# Fitting a nanobody to the helices and loop of DarP

The site on DarP, a ribosome maturation protein from Escherichia coli O81, posed a mixed chemical problem. Its helices set arginines and lysines beside acidic and aromatic side chains, while an adjoining loop offered proline rings and exposed backbone. A binder had to cover nonpolar surface while satisfying the polar groups around it.

Target sequence: MTKQPEDWLDDVPGDDIEDEDDEIIWVSKSEIKRDAEELKRLGAEIVDLGKNALDKIPLDADLRAAIELAQRIKMEGRRRQLQLIGKMLRQRDVEPIRQALDKLKNRHNQQVVLFHKLENLRDRLIDQGDDAIAEVLNLWPDADRQQLRTLIRNAKKEKEGNKPPKSARQIFQYLRELAENEG

Starting nanobody sequence: EVQLVESGGGLVQPGRSLTLSCAASGFTVSNSDMGWYRQAPGKQRELVALIFWAETWYADSVKGRFTISRDNAKNSIYLQMNSLRPEDTALYYCAKVPLGFDDGDADEYAYWGQGTQVTVSS

Predicted starting complex, target first:
């Protein structure tokens, strides 16, 4: 009955390396220990975000200030700050924070895979010309063949003359726009 | 608000190395085409290095000596400058490079840093 006190989490220094040495085998203690580890990881994920991504996470003023401090400090102070953030998260409904992080991570992963595919297609367009244009038109029938040919010709000239790759960058952006408009 | 802050410039002897840093805020460098420009006294700004997605580009004058890189966790880009020469003396700028930029119209670029001075002299 007294095995539900959150005091047990406060006894853990947060930098502890105690693993399976739990003398109290209560479901509530195991659940509290598991939740504390998850919240420490959640806090670390938030601290690792860039400033723009951080603005998309629903953080109250106190929590945001603690996260921003952790982003600036180094060494052992950072480790202690991450433990504090974990404790602060325990006092809150973290589901909106998790949903925002999951949305950012899912969008990021999809974008990385898409960018890889678009980079490969851009390189094929520059190397293979019309054969790769046909591939683009199979994927996106509304693509502008004439625009692609002009960009490809200019990209080849830029590569041969070692000029800034303006046209290659434009090919990539055009393909990205096709893919994001459901192509 | 978009901000770019360059640092790492200084006075160095020829043949030495220097690393420039550019911290960005207000946008994500990983999703942007980023570049280093330089402007020597009495000259126009010139693009010397560009990073865009998984690719890099370098001007002939610095190719093989300069390396641009990106640290997405710090939202920053870097320019490693090796084998520095007196002709590398310039004010170096970090920039978000627009897709339709015109080489002759570098002053019209929307997002510039303050610049960091690199002086290479005996």
């Amino acid at each position: 009955m007294t095995k539900q006190p959150e005091d047990w989490l406060d006894d853990v220094p947060g930098d502890d390396i105690e693993d399976e040495d739990d003398e109290i085998i209560w479901v509530s203690k195991s659940e509290i220990k598991r939740d504390a580890e998850e919240l420490k990881r959640l806090g670390a994920e938030i601290v690792d975000l860039g400033k723009n991504a951080l603005d998309k996470i629903p953080l109250d003023a106190d929590l945001r200030a603690a996260i921003e401090l952790a982003q600036r400090i180094k060494m052992e102070g950072r480790r202690r700050q991450l433990q504090l953030i974990g404790k602060m998260l325990r006092q809150r409904d973290v589901e909106p924070i998790r949903q925002a992080l999951d949305k950012l991570k899912n969008r990021h992963n999809q974008q990385v895979v898409l960018f890889h595919k678009l980079e490969n297609l851009r390189d094929r367009l520059i190397d293979q010309g019309d054969d790769a244009i046909a591939e683009v038109l199979n994927l996106w029938p509304d693509a502008d063949r004439q625009q692609l040919r002009t960009l490809i010709r200019n990209a080849k000239k830029e590569k041969e003359g070692n000029k800034p790759p303006k046209s290659a960058r434009q090919i990539f952006q055009y393909l990205r726009e096709l893919a994001e408009n459901e192509g | 608000e978009v901000q770019l802050v360059e640092s790492g410039g200084g006075l160095v002897q020829p043949g030495r190395s220097l690393t420039l840093s550019c911290a960005a805020s207000g946008f994500t460098v990983s999703n942007s085409d980023m570049g280093w420009y330089r402007q020597a006294p009495g000259k126009q700004r010139e693009l010397v290095a560009l990073i865009f997605w998984a690719e890099t580009w370098y001007a002939d004058s610095v190719k093989g000596r300069f390396t641009i890189s990106r640290d997405n966790a710090k939202n920053s880009i870097y320019l490693q400058m090796n084998s520095l020469r007196p002709e590398d003396t310039a004010l170096y700028y970090c920039a978000k490079v627009p897709l339709g930029f015109d080489d002759g119209d570098a002053d019209e670029y929307a997002y510039w840093g303050q610049g960091t001075q690199v002086t290479v002299s005996s």

All structures and binding outcomes here were predicted by computer, and none was measured. Numbering runs sequentially along each chain, without an antibody scheme. Each round mutated the best nanobody so far, called the incumbent, mostly in its binding loops, CDR1 to CDR3.

## Round 1

The binder's threonine 28 was changed to asparagine and leucine 99 to tyrosine. Thr28 had no stable contact, while Leu99 in CDR3 lay against target Arg169 and Gln173.

Predicted binding was preserved, and the incumbent stayed. Asn28 remained unengaged, Tyr99 kept the same partners, and binder Asp102 gained a salt bridge to target Lys166 without evident benefit.

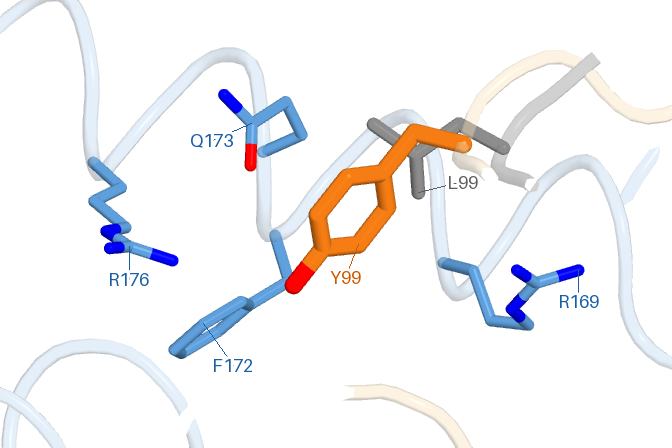
Leucine 99 (gray, overlaid on the new pose) to tyrosine (orange), near target Arg169 and Gln173 (blue). Only one of the repeated predictions is pictured each time, with dashes for its possible hydrogen bonds; the text follows the consensus of the predictions, so the two can differ.

## Round 2

In CDR2, tryptophan 53 went to tyrosine and tyrosine 58 to phenylalanine. Trp53 had rested on target Phe115 and Phe172, and Tyr58's backbone hydrogen-bonded to target Asn162.

The variant was predicted to be affinity-preserving and was not adopted. Tyr53 touched both phenylalanines plus target Glu119, and Phe58 kept the backbone bond. The hydroxyl at 58 seemed dispensable.

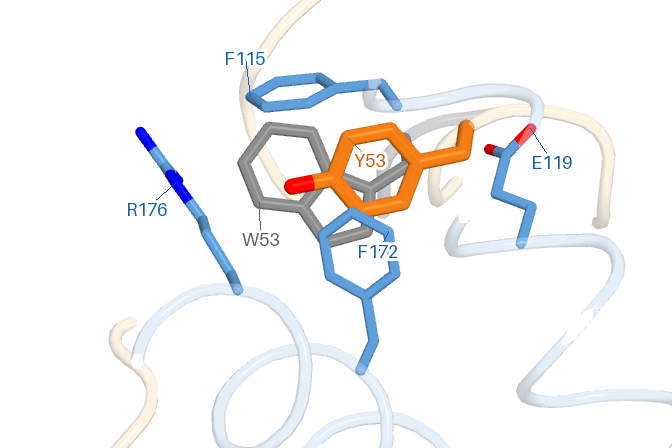
Tryptophan 53 to tyrosine, with target Phe115, Glu119 and Phe172.

## Round 3

Alanine 54 to serine was paired with leucine 99 to valine. Ala54's backbone had bonded to target Glu119, while Leu99 touched target Arg169 and Gln173.

The result was a better predicted binder and became the incumbent. Ser54 added a side-chain hydrogen bond to Glu119, Val99 met target Gln170 and Gln173, and binder Asp102 paired with target Lys166. A hydroxyl suits a carboxylate, which may explain the gain, but neither mutation was tested alone.

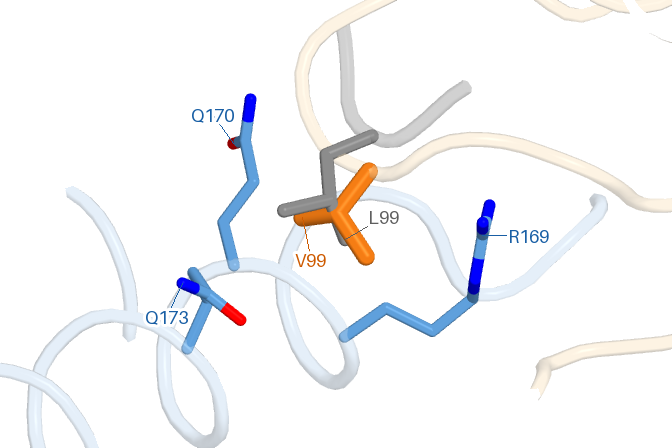
Leucine 99 to valine, with target Arg169, Gln170 and Gln173.

## Round 4

Tryptophan 53 was changed to leucine and valine 97 to glutamate. Trp53 had covered target Phe115 and Phe172, and Val97 in CDR3 bonded through its backbone to target Arg169.

The mutant's computed binding was diminished, and it was dropped. Leu53 reached both phenylalanines and target Glu119. Glu97 touched Arg169 but lost the backbone bond and formed no salt bridge, while binder Val99 and Asp103 lost contacts. CDR3 may have shifted, though the smaller residue at 53 could also have mattered.

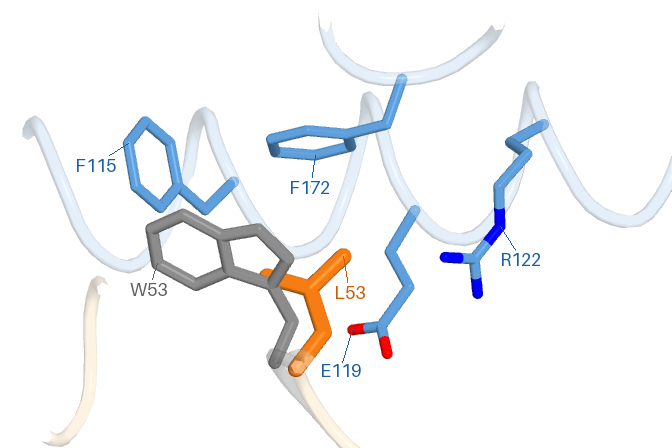
Tryptophan 53 to leucine, with target Phe115, Glu119 and Phe172.

## Round 5

Phenylalanine 52 went to histidine and aspartate 102 to glycine. Phe52 in CDR2 had leaned on target Pro165 and Arg169, and Asp102 in CDR3 formed the salt bridge with target Lys166.

This variant was modelled as affinity-lowering and set aside. His52 hydrogen-bonded to target Arg122 and touched Arg169 and Phe172, but left Pro165. Gly102 only grazed Lys166. Losing the proline contact, the charge pair or both probably outweighed the new bond.

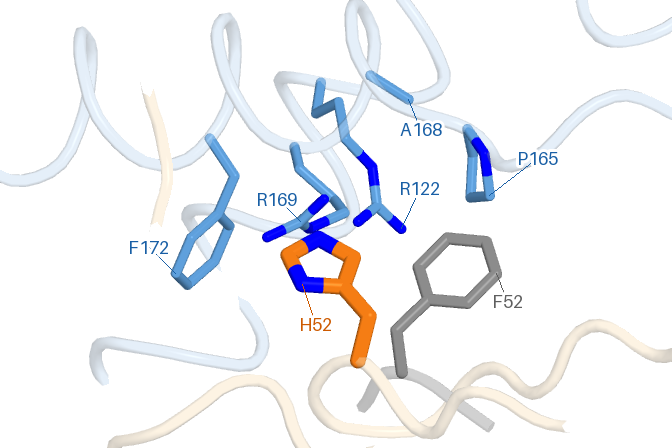
Phenylalanine 52 to histidine, with target Arg122, Pro165, Arg169 and Phe172.

## Round 6

Valine 97, whose backbone bonded to target Arg169, was changed to threonine.

The prediction was a poorer binder than the incumbent, so valine stayed. The bond survived, and binder Leu50 gained contact with Arg169, leaving the loss unexplained by contacts. Since threonine resembles valine in shape, the position may prefer a nonpolar side chain.

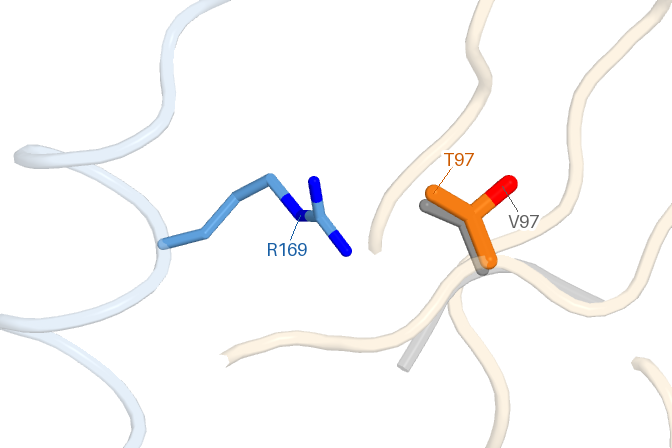
Valine 97 to threonine, with target Arg169.

## Round 7

Glutamate 55 in CDR2 was changed to serine. It had formed a salt bridge with target Arg122 while lying near target Asp123.

Predicted binding was enhanced, and this mutant became the incumbent. Ser55 hydrogen-bonded to Arg122, while binder Asp103 lost contact with target Pro164. The neutral hydroxyl probably kept the arginine engaged without repelling Asp123. A salt bridge has to be weighed together with its neighbors.

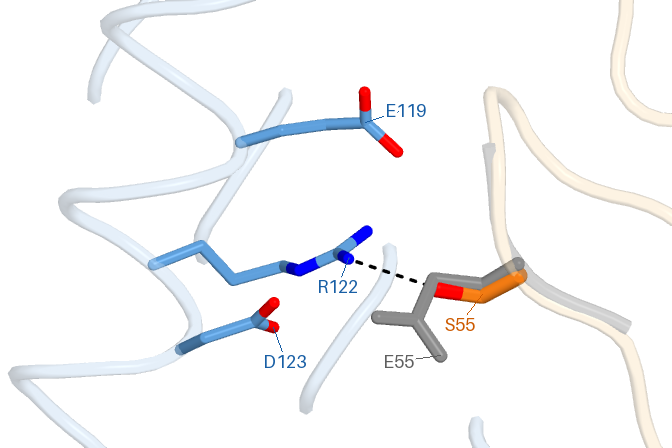
Glutamate 55 to serine, with target Glu119, Arg122 and Asp123.

## Round 8

Phenylalanine 52 to tryptophan came with valine 99 to lysine. Phe52 had contacted target Pro165 and Arg169, and Val99 now lay against target Arg169, Gln170 and Gln173.

The variant was computed to be affinity-preserving, leaving the incumbent in place. Trp52 kept both partners, whereas Lys99 kept only Gln173. As in round 1, position 99 appeared tolerant.

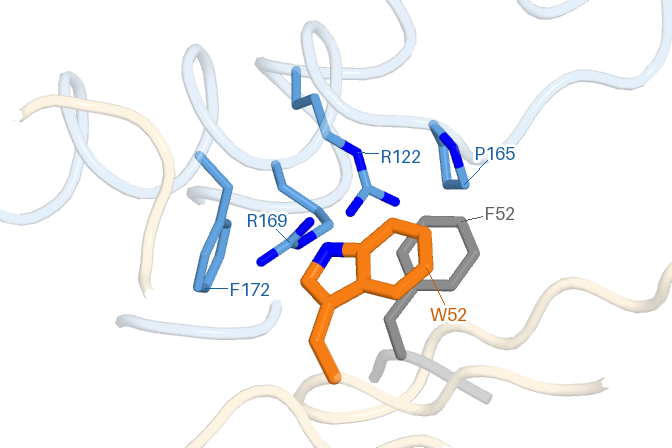
Phenylalanine 52 to tryptophan, with target Pro165 and Arg169.

## Round 9

In CDR2, leucine 50 went to glutamine and tryptophan 57 to tyrosine. Leu50 had touched target Pro165. Trp57 spanned the target loop from Asn162 to Pro165, hydrogen-bonding to Asn162 and to the backbone of Asn162 and Lys163.

The pair gave a far poorer predicted binder and was discarded. No reliable pose emerged, so new contacts could not be read. Either mutation might have loosened the hold on the loop.

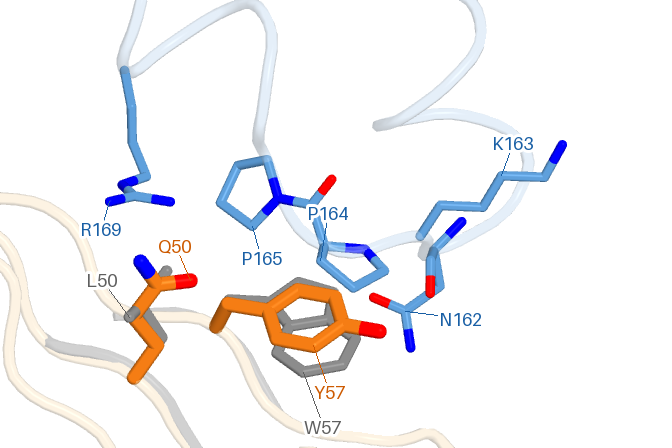
Tryptophan 57 to tyrosine and leucine 50 to glutamine, overlaid on the earlier pose, with target Asn162 to Pro165 and Arg169.

## Round 10

Tryptophan 57 to tyrosine was combined with glycine 100 to threonine. Trp57 had lain along the target loop, and Gly100 in CDR3 made a backbone hydrogen bond to target Gln170.

Modelled binding was greatly diminished, and the incumbent stood. The mutant could not be placed with confidence. Tyr57 was the shared suspect, although threonine might also have strained a backbone shape available to glycine.

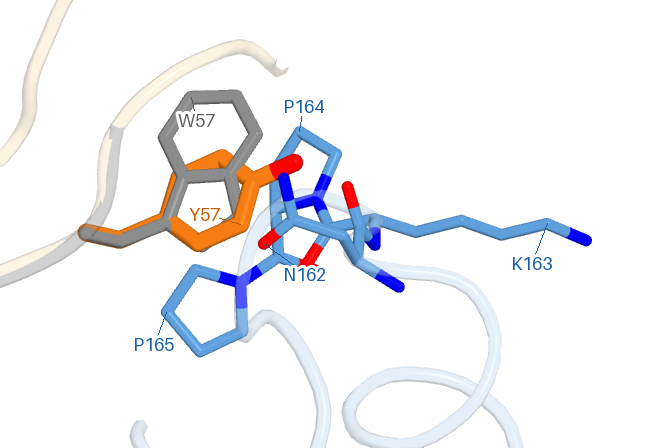
Tryptophan 57 to tyrosine, overlaid on the earlier pose, with target Asn162 to Pro165.

## Round 11

Serine 55 returned to glutamate, alongside tryptophan 57 to tyrosine. Ser55 had bonded to target Arg122, and Trp57 to target Asn162 and Lys163.

The variant was predicted to be strongly affinity-lowering and was rejected, again without a dependable pose. Earlier designs had docked with Glu55, which pointed to Tyr57 as the main cause. Its smaller ring probably could not reproduce the indole's coverage and hydrogen-bond geometry.

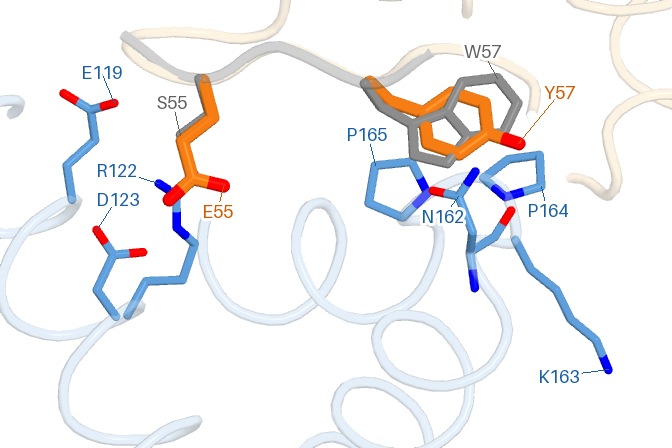
Tryptophan 57 to tyrosine and serine 55 to glutamate, overlaid on the earlier pose, with target Arg122, Asp123 and Asn162 to Pro165.

## Round 12

Leucine 50 was changed to tryptophan and phenylalanine 101 to isoleucine. Leu50 had rested on target Pro165, and Phe101 in CDR3 on target Leu151.

This was expected to be a poorer binder and was not kept. Trp50 still met Pro165, but Ile101 had no lasting contact. Binder Phe52 traded Pro165 for target Phe172, and binder Val97 lost its hold on target Arg169. Bulk at 50 may have displaced neighbors, or the ring at 101 may have been missed.

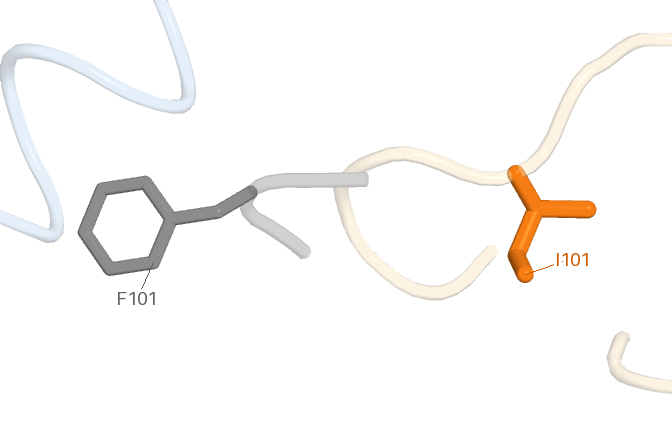
Phenylalanine 101 to isoleucine, with the old binder overlaid on the new pose and no target residue close enough to draw.

## Round 13

Alanine 59, a CDR2 residue that just brushed target Asn162, went to histidine.

The mutant's predicted binding was preserved, and alanine was retained. His59 made equally marginal contact, suggesting that the larger side chain found nothing further to engage.

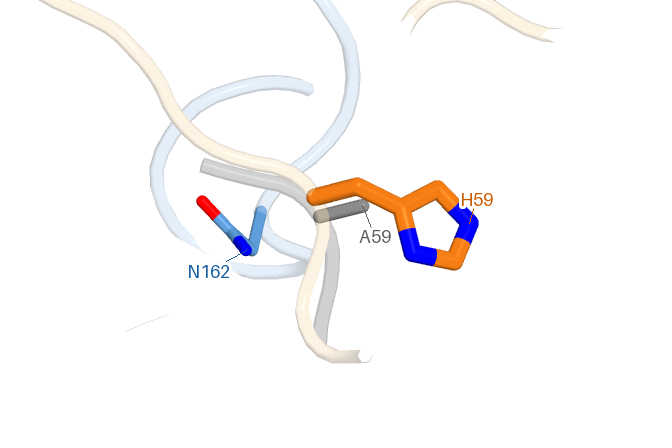
Alanine 59 to histidine, with target Asn162.

## Round 14

Serine 55 to methionine accompanied aspartate 102 to glutamate. Ser55 had hydrogen-bonded to target Arg122, while Asp102 by now only skimmed target Lys166.

The variant was computed to be affinity-lowering and was dropped. Glu102 reached target Pro164 and Lys166 and formed a salt bridge with Arg169. However, binder Pro98 lost its backbone bond to that arginine, and Met55 scarcely met Arg122. The new charge pair apparently did not repay the lost hydrogen bonds.

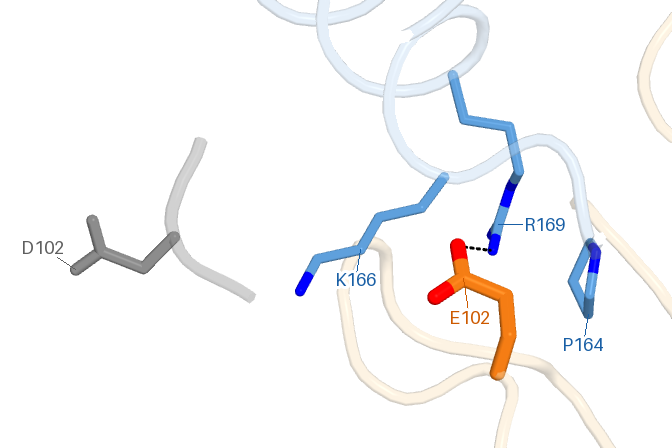
Aspartate 102 to glutamate, with the old binder overlaid on the new pose, near target Pro164, Lys166 and Arg169.

## Round 15

Tryptophan 57 went to tyrosine and valine 97 to isoleucine. Trp57 had covered the target loop, while Val97 touched target Arg169 and bonded to it through the backbone.

The prediction was a far poorer binder, so the incumbent remained. The pose was too uncertain to interpret. Every Tyr57 variant had behaved this way, so little could be inferred about isoleucine.

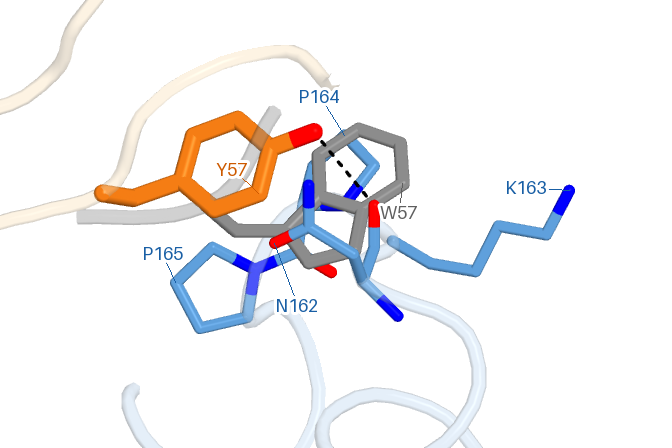
Tryptophan 57 to tyrosine, with target Asn162 to Pro165.

## Round 16

Asparagine 31 was changed to proline and tyrosine 58 to lysine. Asn31 in CDR1 had grazed target Phe115, and Tyr58's backbone bonded to target Asn162.

Predicted binding was enhanced, and both mutations were kept. Pro31 lightly touched target Phe115 and Arg176, and Lys58 retained the backbone bond. Binder Phe52 gained contact with target Arg122, while binder Trp53 left target Phe172, reached Val112 and hydrogen-bonded to His116. The benefit may have come indirectly from these shifts, and neither mutation could be credited alone.

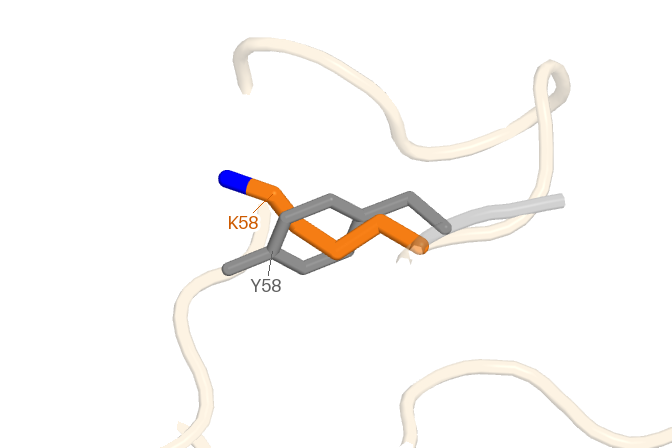
Tyrosine 58 to lysine, with no target residue close enough to draw.

## The resulting design

The round 16 variant was the best overall. It carried asparagine 31 to proline, alanine 54 to serine, glutamate 55 to serine, tyrosine 58 to lysine and leucine 99 to valine. Its predicted binding was far better than the start's, with moderate confidence in the modelled interface.

Final sequence: EVQLVESGGGLVQPGRSLTLSCAASGFTVSPSDMGWYRQAPGKQRELVALIFWSSTWKADSVKGRFTISRDNAKNSIYLQMNSLRPEDTALYYCAKVPVGFDDGDADEYAYWGQGTQVTVSS

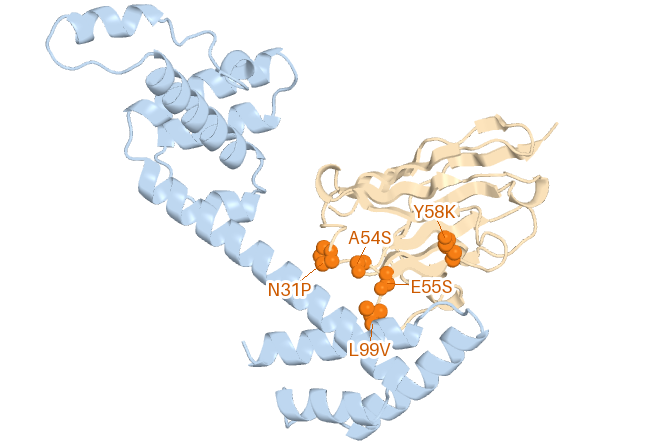
The final complex, with the target pale blue, the binder pale orange and side chains that differ from the start as orange spheres.

## What DarP wants from a binder

On the target's loop, the predictions favored tryptophan at binder position 57, supported by nonpolar Leu47, Leu50 and Phe52 against the prolines and by Asp60 bonding to target Asn162. On the helices, they favored an aromatic residue at binder 53 near target Phe115, and small hydroxyl side chains at 54 and 55 facing target Glu119 and Arg122. Target Arg169 was held by binder Asp33 and the backbones of Val97 and Pro98. Binder positions 28, 58, 59 and 99 allowed more variety.

The predictions argued most strongly against tyrosine at binder 57, and also against an acid at 55 or a polar residue at 97. Histidine at 52, tryptophan at 50 and methionine at 55 were suspect, though tested only in pairs. Overall, new contacts were not favored when they came at the cost of the hold on the target's loop or the backbone bonds to its Arg169.